The binding site on this DUF2314 domain-containing protein from Flavobacteriales is largely helical, and it mixes aliphatic and aromatic side chains with polar and charged ones. A binder must cover the nonpolar surface without stranding the polar groups beside it.

Target sequence: MKKTIIFAFLGLIILGSCKDSRENAVDAYKAVDKQKQEEIILDSLGQVANSSFADFRKAFAEQKEGTSNFFVKEKYVNDANREEHLWIRDITAKGDTLYGVVDSKPRVTNKVKHNDTIVIDPARISDWMYYDNGKLVGGFSLRYERSKLSVEEQKEFDEKYNVSFE

Starting 80-residue minibinder: SALEKLRLFMKSLKVVIEILPSSSSKSYEESALKQLKSFEKEIEEKEKESDDEEIEEIKKAFEKFKQNAPVKKLLKLSSN

The binder meets the target with two helices and the loop between them. All structures and binding effects here are computed, not measured. Each candidate is made from and compared with the template, the best design so far, and replacements are always in the binder.

## Tyr28 to Val

Tyr28, in the second helix, lies against target Val48, Ser52, Trp128 and Phe140. With Val there, the candidate ranks far higher and becomes the template.

Val keeps only the contacts with target Val48 and Phe140. Along the first helix, binder Leu8 and Lys11 gain contacts with target Gln37, some other packing is lost, and binder Glu4 ends up near the like-charged target Asp33. A smaller side chain may let the whole binder seat better.

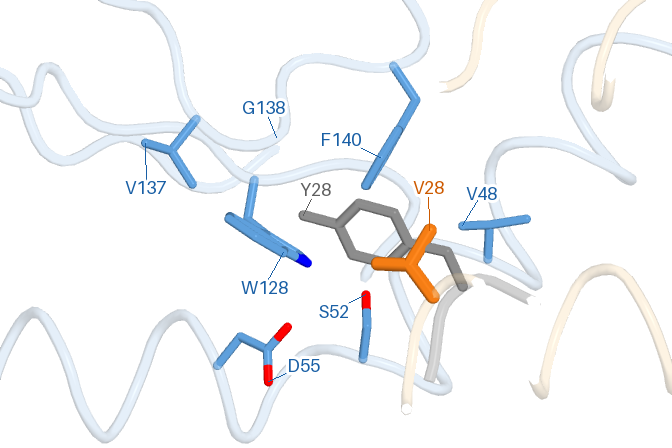
Tyr28 to Val, with the old side chain in gray, the new one in orange and target residues, including Val48, Trp128 and Phe140, in blue. Throughout, dashed lines are the polar contacts of just the one model drawn; some don't hold up in repeat predictions, and the text doesn't count them.

## Ser22 to Pro, Ser25 to Asn, Ser31 to Ala

In the loop, Ser22 has no lasting target contact and Ser25 hydrogen-bonds to target Asp55. Ser31, in the second helix, touches target Val48 and bonds to the backbone of Gln47. Predicted affinity decreases sharply.

Pro22 makes no steady contact, Asn25 keeps the bond to Asp55, and Ala31 retains only Val48. A stiffened loop or the lost hydrogen bond could contribute, but this candidate cannot separate the causes.

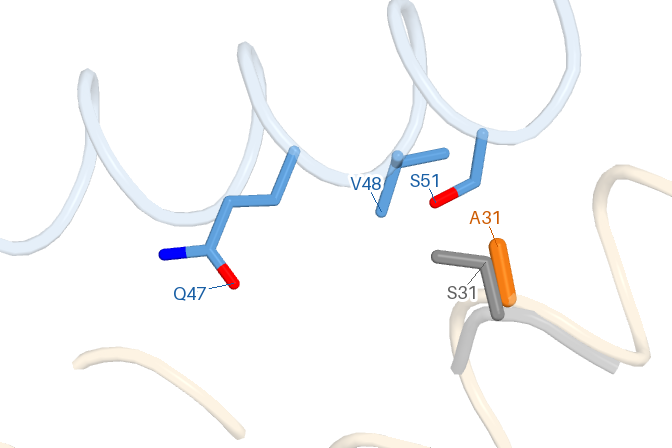
Ser31 to Ala, beside target Gln47, Val48 and Ser51.

## Leu8 to Phe, Met10 to Leu, Val28 to Tyr

Leu8, in the first helix, rests on target Gln37 and Ile40 and has a backbone hydrogen bond to Gln37. Met10 has no steady partner, and Val28 touches target Val48 and Phe140. The combination is computed to be strongly unfavorable.

Phe8 adds target Lys36 but loses the hydrogen bond, Leu10 stays uninvolved, and Tyr28 exchanges Val48 for Ser52. Restoring Tyr undoes the earlier improvement and plausibly explains much of the loss.

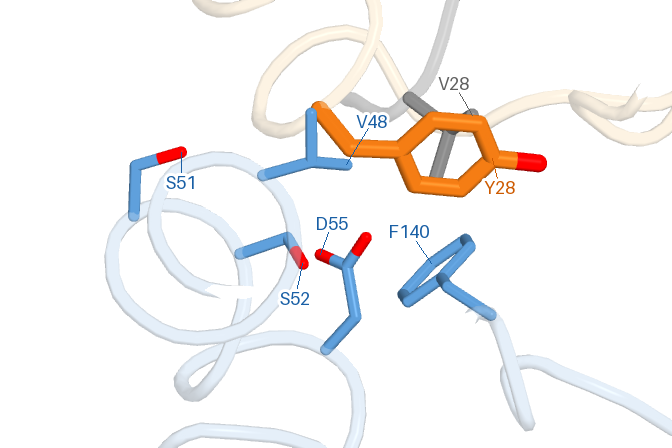
Val28 to Tyr, near target Val48, Ser52 and Phe140.

## Ile19 to Leu

Ile19 closes the first helix, against target Leu45, Phe140 and Arg143. The Leu candidate ranks about level with the template, which stays.

Leu trades Phe140 for Tyr144, suggesting that either isomer can cover this largely nonpolar patch.

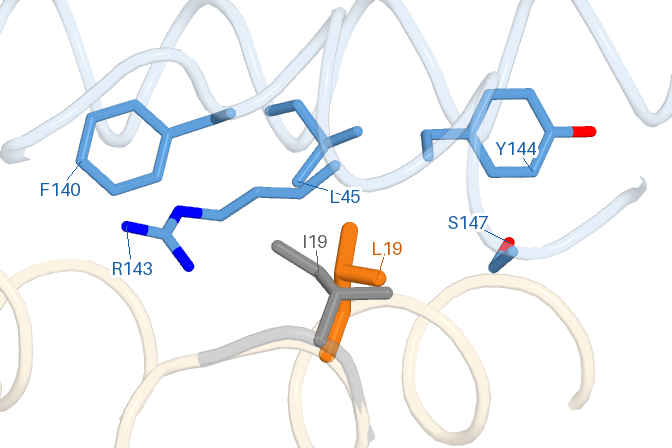
Ile19 to Leu, among target Leu45, Phe140, Arg143 and Tyr144.

## Leu8 to Tyr, Leu20 to Phe, Pro21 to Arg

Leu8 contacts target Gln37 and Ile40, while loop residues Leu20 and Pro21 lean on target Phe140 and Arg143, respectively. This candidate ranks far lower.

No reliable binding arrangement emerges, so its contacts are unknown. Crowding by the larger side chains and repulsion between binder Arg21 and target Arg143 are possibilities.

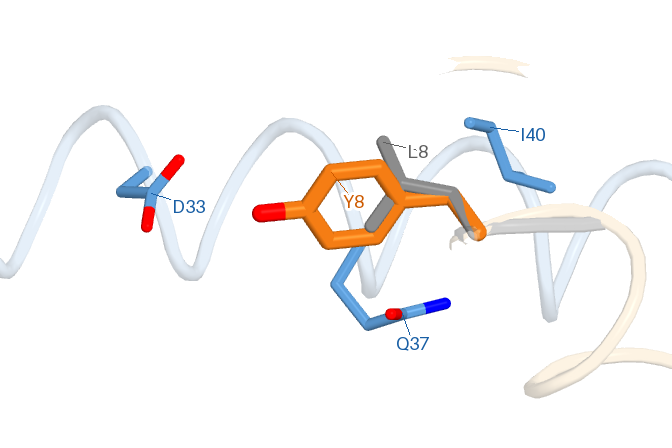
Leu8 to Tyr, laid onto the template's pose near target Asp33, Gln37 and Ile40.

## Pro21 to Glu

Pro21 sits in the loop against target Arg143. Replacing it with Glu is computed to be highly unfavorable.

Although its charge could complement Arg143, Glu finds no steady partner. The binder shifts, and its first helix loses contacts with target Gln37 while gaining others with Ile41 and Leu45. Proline's ring probably both supplies packing and holds the loop in shape.

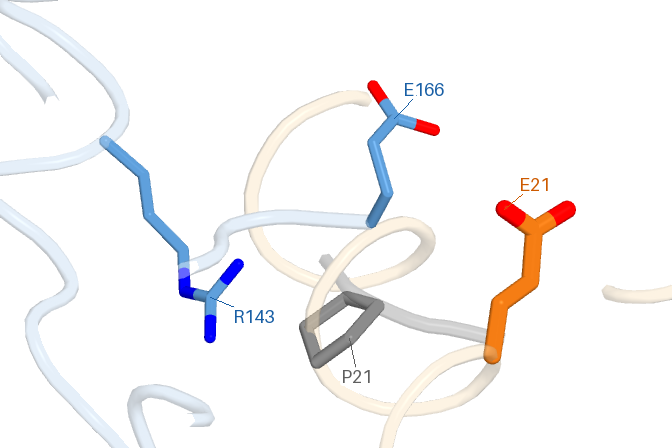
Pro21 to Glu, near target Arg143 and Glu166.

## Ser25 to Asn

Ser25 hydrogen-bonds from the loop to target Asp55. With Asn as the only replacement, predicted affinity decreases.

The bond survives, but binder Leu20 loses target Phe140 and the first helix loses some hold on target Gln37. The longer side chain may make the same bond only by displacing its neighbors.

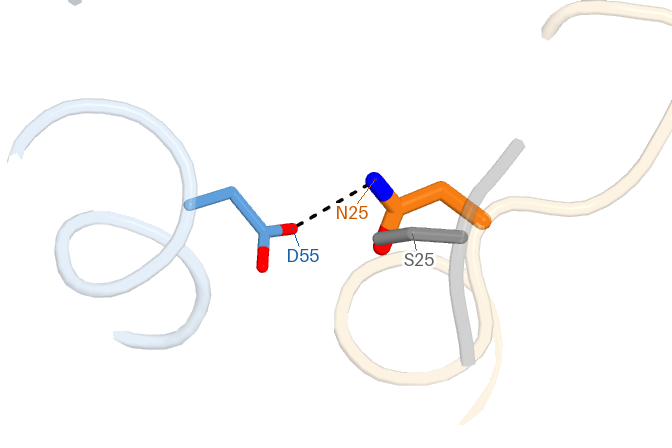
Ser25 to Asn, beside target Asp55.

## Leu8 to Asn, Lys11 to Asn, Val28 to Trp

Leu8 and Lys11 both touch target Gln37, with Leu8 also reaching Ile40, and Val28 meets target Val48 and Phe140. The candidate ranks well below the template, by a large margin.

Its placement on the target is uncertain. Trp may be too bulky where Val outperforms Tyr, and Asn offers less nonpolar surface and favors helices less than Leu or Lys.

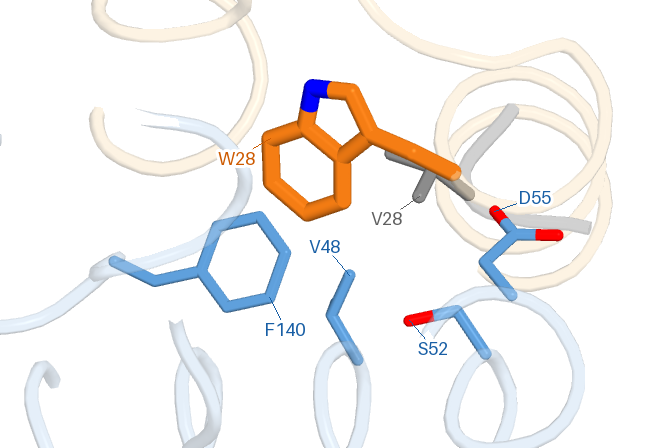
Val28 to Trp, with target Val48, Ser52, Asp55 and Phe140.

## Leu8 to Ile, Lys11 to Leu, Ser27 to Glu

Leu8 covers target Gln37 and Ile40, and Lys11 touches Gln37. Ser27, in the second helix, contacts target Ser52 and hydrogen-bonds to Asp55. Predicted affinity is essentially unchanged, and the template is kept.

Ile8 keeps the packing without the backbone bond, and Leu11 adds target Ile41. Glu27 replaces the bond to Asp55 with a nearby like charge, while binder Ser23 gains a bond to target Glu166. Gains and losses may cancel.

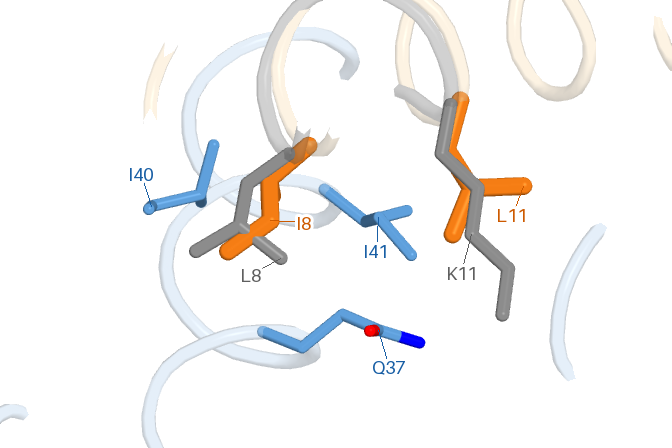
Leu8 to Ile and Lys11 to Leu, against target Gln37, Ile40 and Ile41.

## Pro21 to Ala

Here Ala takes the place of Pro21, the loop residue resting on target Arg143. There is a large decrease in predicted affinity.

Ala makes no lasting contact, and the binder shifts much as it does with Glu. Since a small neutral residue also fares poorly, loss of proline itself is the likely cause.

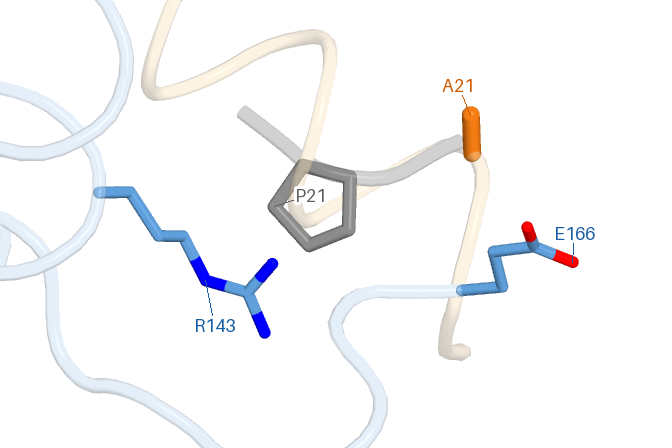
Pro21 to Ala, near target Arg143 and Glu166.

## Phe9 to Tyr

Phe9, in the first helix, only grazes target Ile40. Tyr is computed to be roughly neutral and is not carried forward.

It sits more fully on Ile40, but binder Leu8 and Ser12 lose their hydrogen bonds to the target, perhaps offsetting that gain.

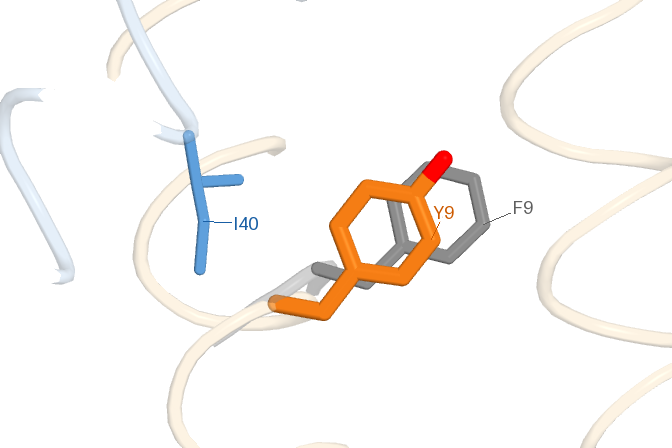
Phe9 to Tyr, beside target Ile40.

## Glu4 to Arg, Ser12 to Ala, Ser31 to Ala

Glu4, early in the first helix, lies near the negative target Asp33. Ser12 touches target Ile40 and Ile41 and hydrogen-bonds to Ser44, while Ser31 touches target Val48 and bonds to the Gln47 backbone. This candidate ranks higher and becomes the template.

Arg4 forms a salt bridge with Asp33 and both packs against and hydrogen-bonds to target Tyr29. Each Ala gives up the serine's hydrogen bond but keeps its packing. Turning repulsion into attraction is an appealing explanation, though Ala also suits helices and nonpolar neighbors, and no replacement is tested alone.

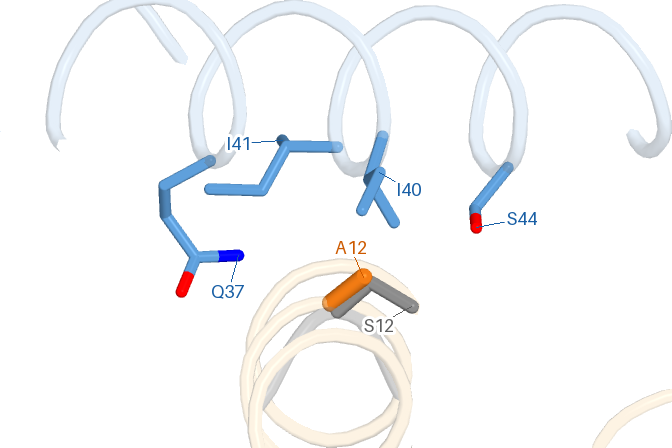
Ser12 to Ala, near target Ile40, Ile41 and Ser44.

## Leu8 to Ile, Phe9 to Arg, Val28 to Ile

Leu8 now contacts target Lys36, Gln37 and Ile40, Phe9 brushes Ile40, and Val28 touches target Phe140. The ranking hardly moves, so the template stands.

Ile8 loses Lys36 and the backbone bond to Gln37, Arg9 remains marginal, and Ile28 adds target Trp128. Position 9 appears peripheral, and position 28 seems to have room for a slightly larger aliphatic residue.

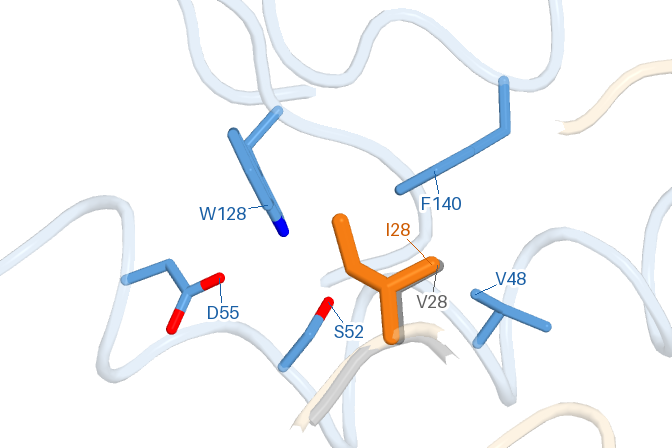
Val28 to Ile, with target Val48, Trp128 and Phe140.

## Arg4 to Tyr, Ala12 to Leu, Pro21 to Ala

Arg4 engages target Tyr29 and Asp33, Ala12 lies on target Ile40 and Ile41, and Pro21 meets target Arg143. Together these replacements are computed to be very unfavorable.

The binder shifts: Tyr4 lands on target Gln37 and Ile40 with no salt bridge, Leu12 meets Ile41 and Leu45, and Ala21 has no steady partner. Losing Pro21 is costly by itself, so the other replacements cannot be judged separately.

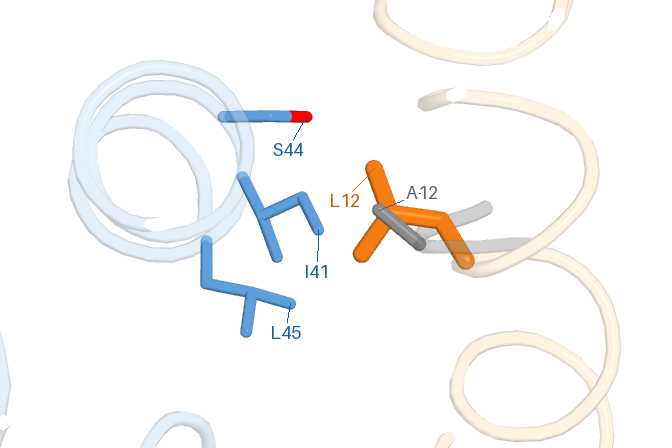
Ala12 to Leu, with the old binder laid onto the new pose near target Ile41, Ser44 and Leu45.

## Lys11 to Glu, Ala12 to Phe, Ala31 to Leu

Lys11 touches target Gln37, Ala12 touches Ile40 and Ile41, and Ala31 touches Val48. Predicted affinity decreases steeply.

The complex cannot be modelled with confidence. Both alanines face the target, so larger side chains may not fit, although the charge reversal at position 11 could also matter.

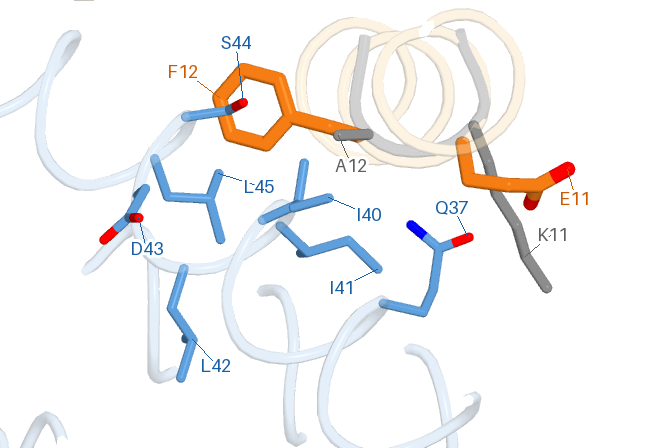
Ala12 to Phe and Lys11 to Glu, laid onto the template's pose near target Gln37, Ile40, Ile41 and Ser44.

## The resulting design and what the target favors

The best design carries Glu4 to Arg, Ser12 to Ala, Tyr28 to Val and Ser31 to Ala. It ranks far higher than the start, and its interface is predicted with confidence.

Final sequence: SALRKLRLFMKALKVVIEILPSSSSKSVEEAALKQLKSFEKEIEEKEKESDDEEIEEIKKAFEKFKQNAPVKKLLKLSSN

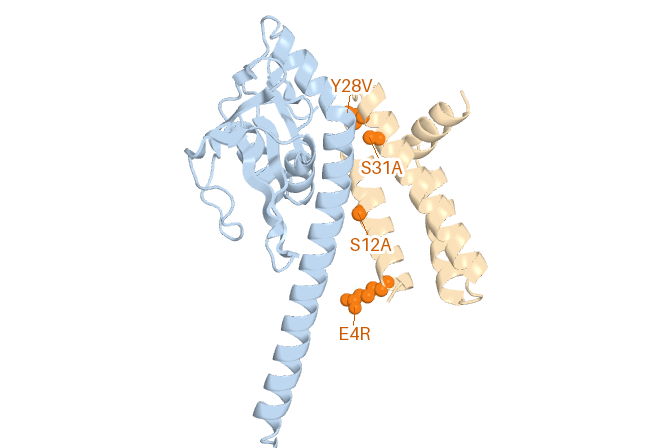
The final complex, with the target in pale blue, the binder in pale orange and the side chains that differ from the start as orange spheres.

The predictions favor a first helix that lays aliphatic residues at binder positions 8, 12, 15, 16 and 19 along target Ile40, Ile41, Leu45, Phe140 and Tyr144, with Arg4 facing target Tyr29 and Asp33. In the loop they favor Pro21 against target Arg143, and Ser over Asn at position 25 beside target Asp55. In the second helix they favor Val or Ile at position 28 against target Phe140, and accommodate Ala31 on target Val48. Binder Leu20, Ser27 and Gln35 complete the interface, while position 9 seems tolerant.

The clearest things to avoid are replacing Pro21 and placing a large aromatic at position 28. Bulk at positions 8, 12 and 31 is also suspect, though that evidence comes only from combined replacements.